The surface this nanobody covers is a mixed one. Greasy side chains from a strand and from neighbouring helices form its middle, while lysines, aspartates and glutamates are scattered through and around them. A binder here has to fill the greasy parts and answer the charges. The surface belongs to a PqqD family protein from Vallitalea; the sequence shown may be one domain of it. Everything said here about structure or binding was computed, and nothing was measured in a laboratory.

Target sequence: MLITRKMGVIDRFEPEEEEYLLYDSNKNRIKILNKTGAYIWSLIPDNEFINVDDITNELNKKFDTQVGNEKIKEDAKLFVSDLIKGEVVVAREE

Starting nanobody sequence: QVQLQESGGGLVQAGGSLRLSCAASERSLSIDAMGWFRQGPGKEREFAAAIRWDDDSTYYADSVKGRFTISRDNDKNTVYLQMNSLKPDDTAVYYCAASSGWFKPDISNPDDVRYWGQGTQVTVSS

Predicted structure:
Amino acid sequence: MLITRKMGVIDRFEPEEEEYLLYDSNKNRIKILNKTGAYIWSLIPDNEFINVDDITNELNKKFDTQVGNEKIKEDAKLFVSDLIKGEVVVAREE
Amino acid sequence: QVQLQESGGGLVQAGGSLRLSCAASERSLSIDAMGWFRQGPGKEREFAAAIRWDDDSTYYADSVKGRFTISRDNDKNTVYLQMNSLKPDDTAVYYCAASSGWFKPDISNPDDVRYWGQGTQVTVSS
Repeated sequence: MLITRKMGVIDRFEPEEEEYLLYDSNKNRIKILNKTGAYIWSLIPDNEFINVDDITNELNKKFDTQVGNEKIKEDAKLFVSDLIKGEVVVAREE
Repeated sequence: QVQLQESGGGLVQAGGSLRLSCAASERSLSIDAMGWFRQGPGKEREFAAAIRWDDDSTYYADSVKGRFTISRDNDKNTVYLQMNSLKPDDTAVYYCAASSGWFKPDISNPDDVRYWGQGTQVTVSS
């Protein structure tokens, strides 16, 4: 599965909280990504598609000592699914 | 898959106290906050209290502020709800809830809850 940021989503990083504010101008909605969500969001480009497996690999590097590899893989799939449901990314087949 | 297990419900007289516990079966990046909702007879499920996993910030519904205290034990993936000065209106099924780990959830909105417990009955007699 390949993903990219949805067109029309504007972001702003809040350094002290390590959070992103996401604004979808098409829906006039604001969502706040917490520290974990902000990290995942930072891996997703707006000008090309990336493979979800690359996101899983980066999460393993960051969180492996806190959570086991198989659980991180499950969590990455959930996060990507939630981003698609939240209409902040779009997906296509490889 | 995260499972939530509540305990500590029961029957208590008005003015009494109870302590609810909820254990998460595993640590997961999918959880940002844990807490409690409650559903009284003939009522909709309503927010009671929550705690964020990363900074221990606590949140309470106005109806329970000053009487209920939420806390957690990081070593056991467990949250606790200390309920003091209980009133008959506190009678409800109390549901443990765990919210999304990537969006900052509206912790008072049940639509942001990812995992629900099965509920524990609290009954406060007059």

Both chains are numbered sequentially from the first residue shown, so the nanobody numbers do not follow an antibody scheme. The starting design was the first reference, meaning the best design so far, and each round tried its mutations on the current reference.

In the starting model, two binder loops did most of the work. In CDR1, Glu26 paired with target Lys71, while Leu29 sat against target Phe63 and Val67. In CDR3, residues 101 to 104 ran along target residues 31 to 34, and Trp102 also reached Phe79 and Asp82 on a target helix.

## Round 1: Phe103 and Tyr115

This round combined phenylalanine 103 to glutamine with tyrosine 115 to glycine, both in CDR3. The predicted effect was negative, and the reference stayed as it was. In the reference, Phe103 lay against target Lys31 and Leu33, while Tyr115 only grazed Leu78. With both mutations in place, the model did not settle on a position for the binder, so there are no dependable new contacts to compare. Glutamine is polar and probably a poorer partner for Leu33 than an aromatic ring, but the two changes came together and their shares cannot be separated.

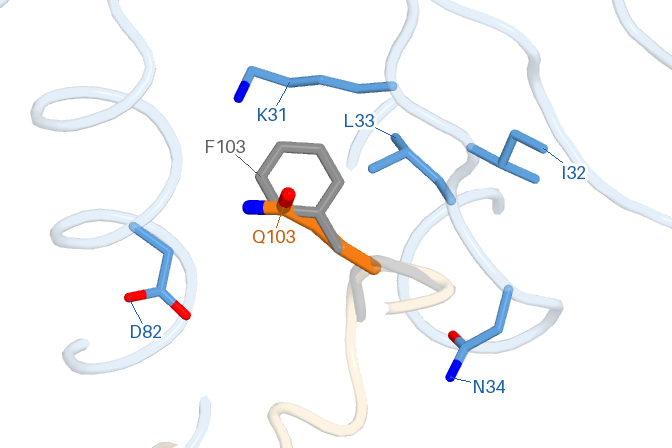
Phenylalanine 103 to glutamine, with the old side chain in gray, the new one in orange and target residues including Lys31, Leu33 and Asn34 in blue. The close-ups each come from a single predicted structure, whose polar contacts are dashed; the description keeps to bonds found in a majority of the models.

## Round 2: Leu29

Here the mutation was leucine 29 to arginine, in CDR1. Its predicted effect was negative, so leucine remained in the reference. Leu29 had packed against target Phe63, Val67 and Asp75, and its backbone had hydrogen-bonded to Asp75. The arginine version gave no trustworthy placement, leaving its own contacts unknown. Arginine could in principle be drawn to Asp75, yet a long, charged side chain is likely a poor substitute for leucine beside Phe63 and Val67.

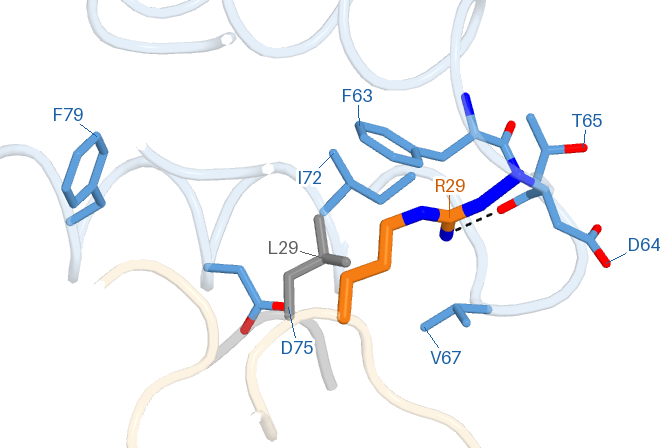
Leucine 29 to arginine, shown with target residues including Phe63, Val67, Asp75 and Phe79.

## Round 3: Arg114

Arginine 114 to methionine was the next mutation, near the end of CDR3. The predicted effect was again negative, and arginine was kept. Arg114 had formed a salt bridge with target Asp82. Methionine has no charge and cannot make that pairing, which may be why the design fell behind. The model was too unsure of the methionine version's pose to show what, if anything, replaced the lost bridge.

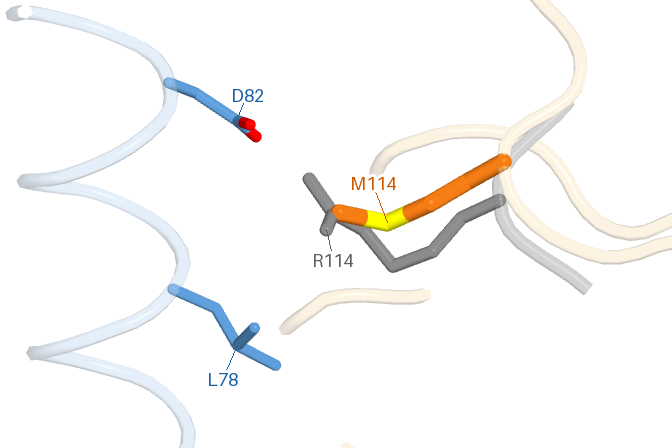
Arginine 114 to methionine, shown with target Leu78 and Asp82.

## Round 4: Gly101 and Tyr115

Two CDR3 mutations were made together: glycine 101 to alanine and tyrosine 115 to glycine. The predicted effect was negative, so neither was carried forward. Gly101 had used its backbone to hydrogen-bond with target Asn34, and Tyr115 had touched Leu78 only lightly. No reliable complex emerged for the double mutant. Alanine adds just a methyl group, but even that might be awkward where the backbone sits close to the target. The loss of Tyr115 is an equally open explanation, since the same change was also part of Round 1.

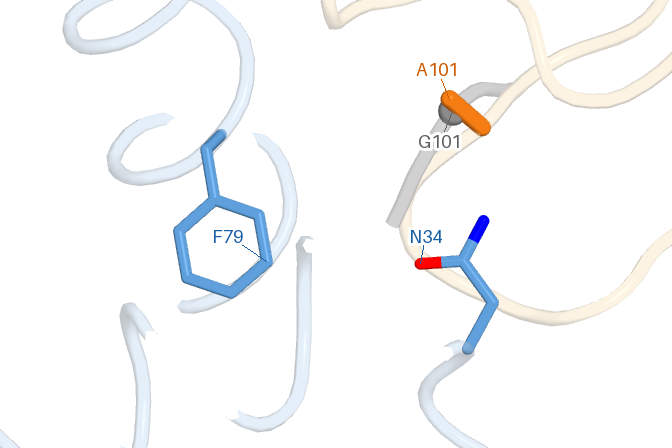
Glycine 101 to alanine, shown with target Asn34 and Phe79.

## Round 5: Ser28 and Phe103

This round paired serine 28 to tyrosine, in CDR1, with phenylalanine 103 to tyrosine, in CDR3. Together they had a negative predicted effect, and the reference did not change. Ser28 had hydrogen-bonded to target Asp75, and Phe103 had covered Lys31 and Leu33. The modelled complex became uncertain, so neither tyrosine's contacts can be read. One possibility is crowding at position 28, where a large ring replaced a very small side chain. Phe103 to tyrosine is the gentler change, adding only a hydroxyl, but nothing here clears it of blame.

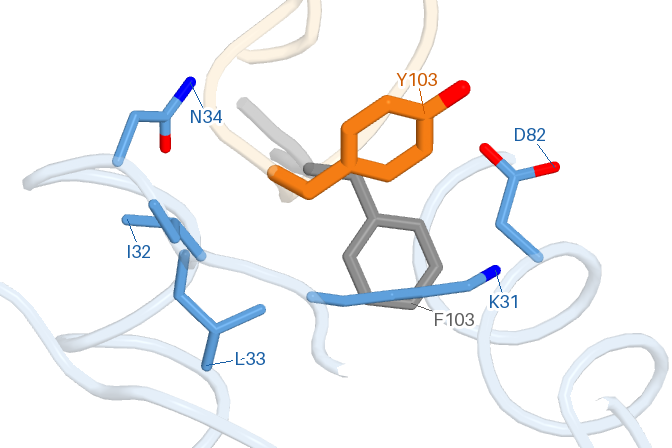
Phenylalanine 103 to tyrosine, shown with target residues including Lys31, Ile32, Leu33 and Asp82.

## Round 6: Trp102

Tryptophan 102 to arginine changed the middle of CDR3. The predicted effect was negative, and tryptophan stayed. In the reference, Trp102 packed against target Phe79 and Asp82, hydrogen-bonded to Asp82, and joined its backbone to that of Asn34. Arginine carries a charge opposite to that of Asp82, but this did not rescue the design, and the binder's predicted position was no longer dependable. The greasy neighbours, Phe79 among them, may simply suit a charged side chain badly.

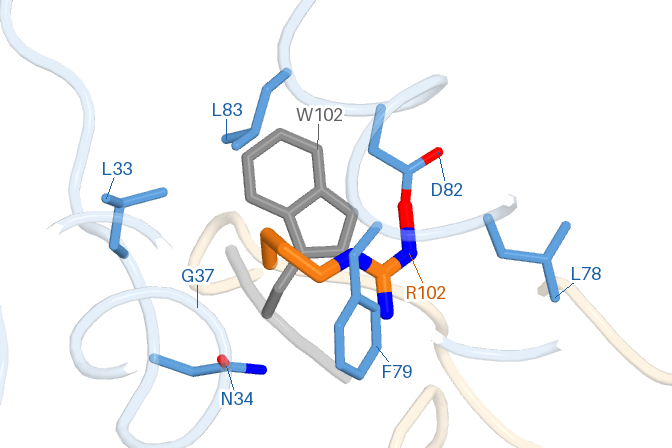
Tryptophan 102 to arginine, shown with target residues including Leu33, Phe79, Asp82 and Leu83.

## Round 7: Trp102

The same position was changed again, this time tryptophan 102 to valine. The predicted effect was strongly positive, and the valine design became the new reference. Val102 packed against target Leu33, Gly37, Phe79, Asp82 and Leu83, a wider set of neighbours than tryptophan had. The backbone pairing with Asn34 survived, and the backbone of residue 102 now also hydrogen-bonded to Asp82. Elsewhere, Gln1 gained a backbone hydrogen bond to Glu74, Ser30 reached Phe79, and Asp54 in CDR2 settled against Lys35. A likely reason is that valine is both small and greasy, so it can nestle among these residues where tryptophan was too bulky and arginine too polar.

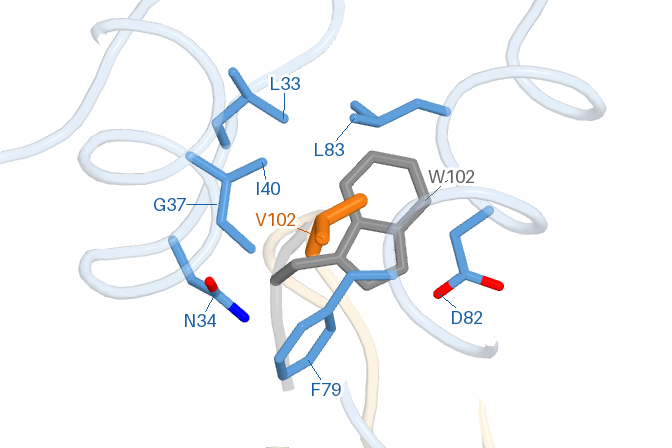
Tryptophan 102 to valine, shown with target residues including Leu33, Gly37, Phe79, Asp82 and Leu83.

## Round 8: Arg114

With valine 102 in place, arginine 114 to tyrosine was tried. Its predicted effect was strongly negative, so the reference kept arginine. In this reference, Arg114 packed against target Leu78 as well as bridging to Asp82. Tyr114 kept the contact with Leu78 but lost the salt bridge, and Phe103 picked up a new contact with Val88. The missing positive charge opposite Asp82 is the plainest candidate for the drop, and it would also fit the methionine result.

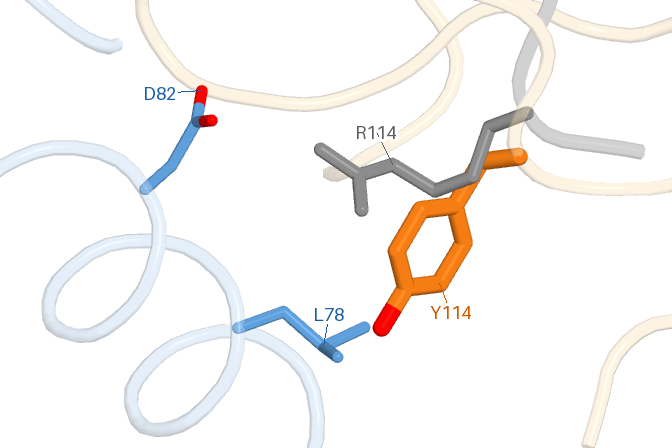
Arginine 114 to tyrosine, shown with target Leu78 and Asp82.

## Round 9: Asp32

The mutation was aspartate 32 to asparagine, in CDR1. The predicted effect was negative, and aspartate stayed in the reference. Asp32 had hydrogen-bonded to target Asn34, whereas Asn32 made only a glancing contact with it. The backbone hydrogen bond from Gln1 to Glu74 also disappeared. Asparagine is nearly the same size as aspartate but uncharged, so the negative charge may be what makes the original contact stronger.

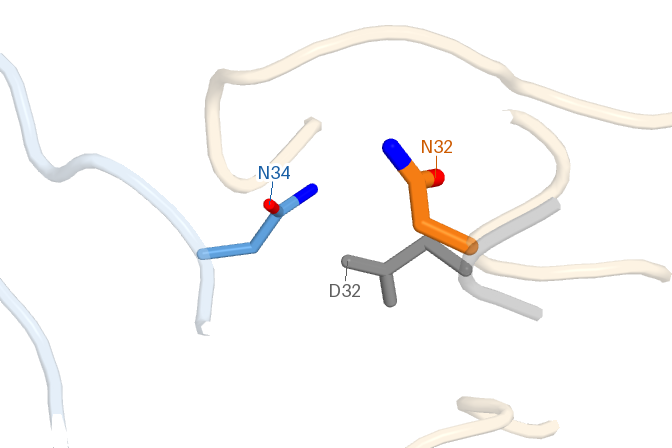
Aspartate 32 to asparagine, shown with target Asn34.

## Round 10: Leu29

Leucine 29 to serine returned to the CDR1 position from Round 2. The predicted effect was negative, and the mutation was not kept. Leu29 now packed against target Phe63, Val67, Asp75 and Phe79, with its backbone hydrogen-bonded to Asp75. Ser29 held on to Phe63 alone, and that backbone bond was gone. Nearby, Ser28 lost its hydrogen bond to Asp75 and Gln1 lost its bond to Glu74, although Glu26 also moved away from the like charge of Glu74. Serine is probably too small and too polar to fill the space leucine occupied.

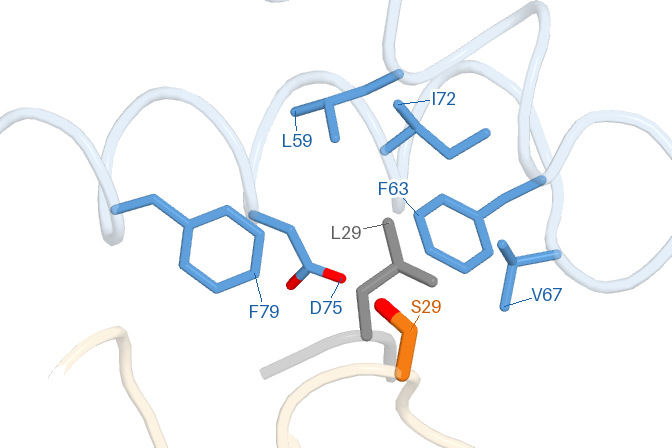
Leucine 29 to serine, shown with target residues including Phe63, Val67, Asp75 and Phe79.

## Round 11: Ser100 and Ile107

Serine 100 to alanine and isoleucine 107 to valine were made together in CDR3. Their combined predicted effect was positive, and both entered the new reference. The direct contacts do little to explain this. Ser100 had brushed target Leu78 and Asp82, and Ala100 brushed only Asp82; residue 107 had no steady target contact before or after. Ser30 did gain packing on Leu78, and Phe103 on Asp82, but how the mutations led to those shifts is unclear. Neither mutation can be given the credit alone.

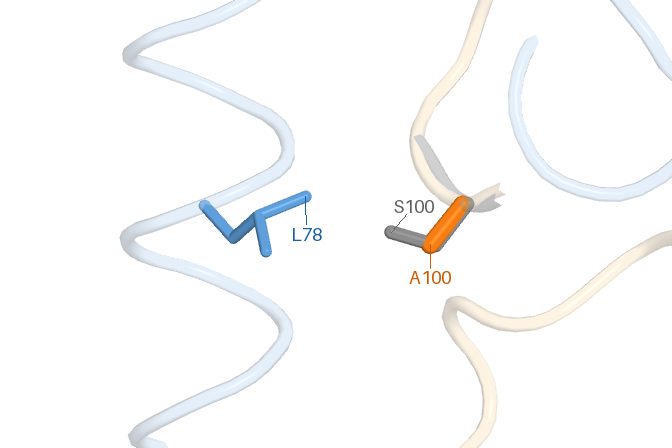
Serine 100 to alanine, shown with target Leu78.

## Round 12: Asp32

Aspartate 32 to asparagine was tested once more, now on the updated reference. The predicted effect was negative, as before, and aspartate was retained. The hydrogen bond to target Asn34 again gave way to a slight touch. This time Val102 gained a further backbone hydrogen bond to Asn34, which did not make up the difference. The repeat supports the idea that the charge at position 32 matters, though it does not prove it.

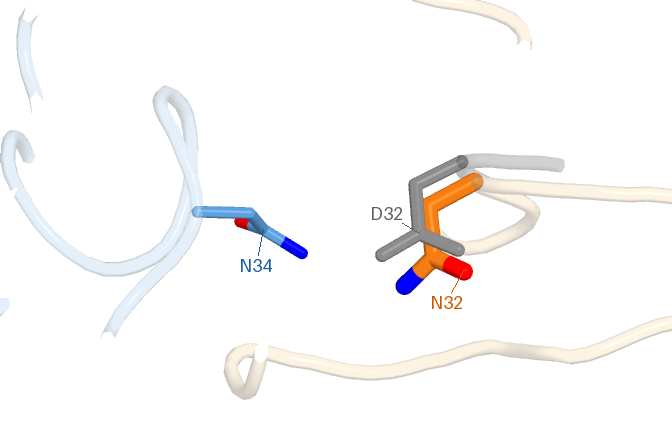
Aspartate 32 to asparagine on the updated reference, shown with target Asn34.

## Round 13: Ser30

This CDR1 mutation was serine 30 to alanine. The predicted effect was neutral, and the reference was left unchanged. Both residues packed against target Leu78 and Phe79. Since the hydroxyl group of Ser30 made no hydrogen bond to the target in the reference, its removal probably cost little.

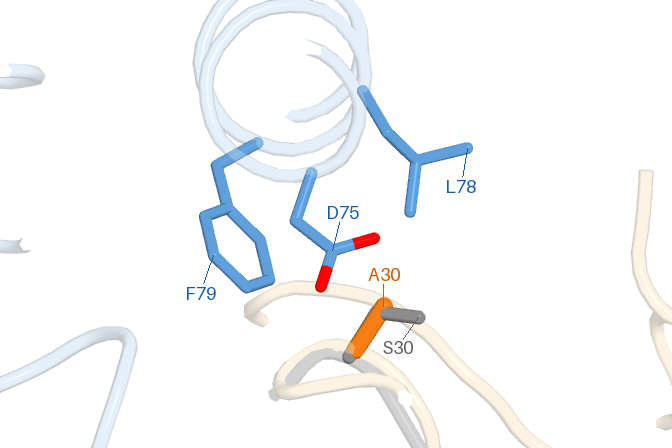
Serine 30 to alanine, shown with target Asp75, Leu78 and Phe79.

## Round 14: Ser99 and Arg114

Serine 99 to tyrosine was combined with arginine 114 to tyrosine, both in CDR3. The predicted effect was neutral, so the reference stood. Tyr114 again touched target Leu78 without the salt bridge to Asp82, while residue 99 had no steady target contact in either form. Ser30 gained packing and a hydrogen bond at Asp75, and Ala100 gained packing on Leu78, but Lys104 lost its packing on Glu19. The gains may have offset the missing bridge. Because Round 8 used an earlier reference, the milder result cannot be credited to Tyr99.

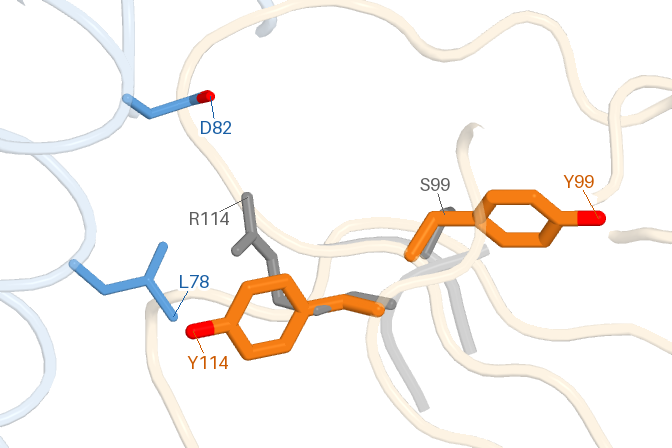
Arginine 114 to tyrosine and serine 99 to tyrosine, shown with target Leu78 and Asp82.

## Round 15: Leu29

Leucine 29 to valine was a small change in CDR1. The predicted effect was neutral, and leucine remained. Val29 kept every contact leucine had made: packing on target Phe63, Val67, Asp75 and Phe79, plus the backbone hydrogen bond to Asp75. Next to it, Ser30 exchanged its contact with Leu78 for one with Asp75. Valine is slightly smaller but equally greasy, which probably explains why it could stand in for leucine.

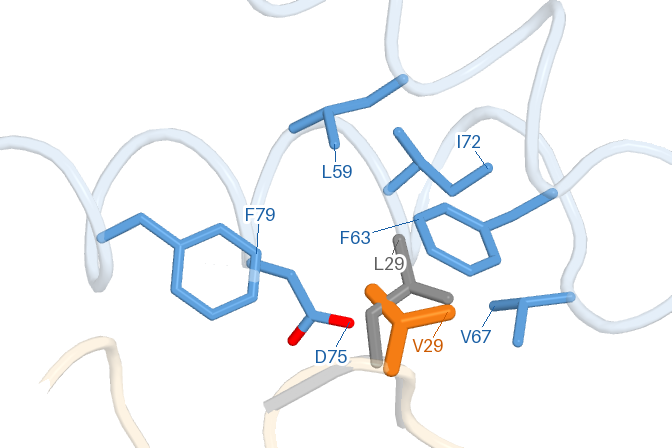
Leucine 29 to valine, shown with target residues including Phe63, Val67, Asp75 and Phe79.

## Round 16: Leu29

Leucine 29 to tyrosine put a larger side chain at the same position. The predicted effect was negative, and leucine was kept. Tyr29 still packed against target Phe63 and gained Ile72, but it lost Val67, Asp75 and Phe79. Its backbone hydrogen bond to Asp75 remained, while Glu26 no longer packed on Lys71. The ring is probably too bulky for the space that leucine and valine fill.

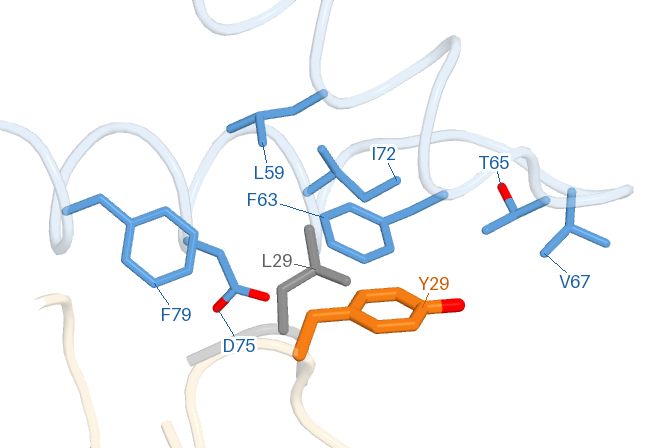
Leucine 29 to tyrosine, shown with target residues including Phe63, Val67, Ile72, Asp75 and Phe79.

## The final design

The best design overall was the reference set in Round 11. It carries tryptophan 102 to valine, serine 100 to alanine and isoleucine 107 to valine, and its predicted effect relative to the starting design was strongly positive.

Final nanobody sequence: QVQLQESGGGLVQAGGSLRLSCAASERSLSIDAMGWFRQGPGKEREFAAAIRWDDDSTYYADSVKGRFTISRDNDKNTVYLQMNSLKPDDTAVYYCAASAGVFKPDVSNPDDVRYWGQGTQVTVSS

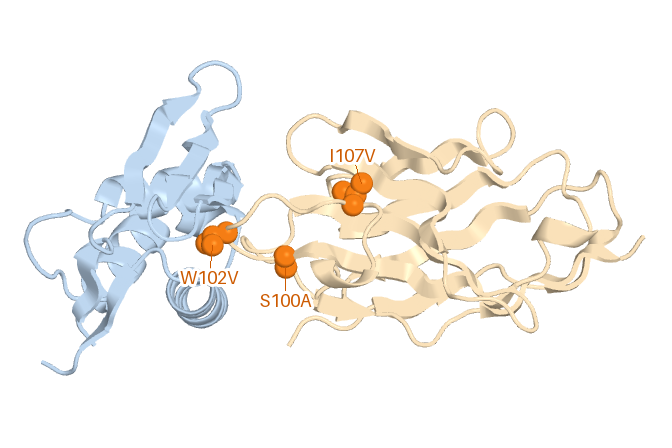
The whole final complex, with the target in pale blue, the binder in pale orange and the side chains that differ from the start as orange spheres.

## What this target wants from a binder

The predictions favor a small, greasy side chain at binder position 102, facing target Leu33, Gly37, Phe79 and Leu83. Valine did far better there than tryptophan, and arginine did worse. Position 29 favors a medium-sized greasy residue against Phe63, Val67 and Phe79: leucine and valine were equivalent, while serine, arginine and tyrosine all fell short.

Charge matters at two other places. Aspartate is favored at position 32, facing Asn34, since asparagine lost out twice. Arginine is the safer choice at position 114, facing Asp82, although tyrosine cost nothing when it came with tyrosine 99. Position 30 tolerates either serine or alanine.

Other lessons are less certain. Phe103, Gly101 and Ser28 all touch the target, and changing them went badly, but only in pairs that hide which mutation was responsible. Glu26 opposite Lys71 and Lys104 opposite Glu19 form salt bridges in the final model, yet neither was varied. Keeping all five is the cautious choice. What the predictions advise against most clearly is a charged or oversized side chain in the greasy spots, and the loss of Asp32's charge.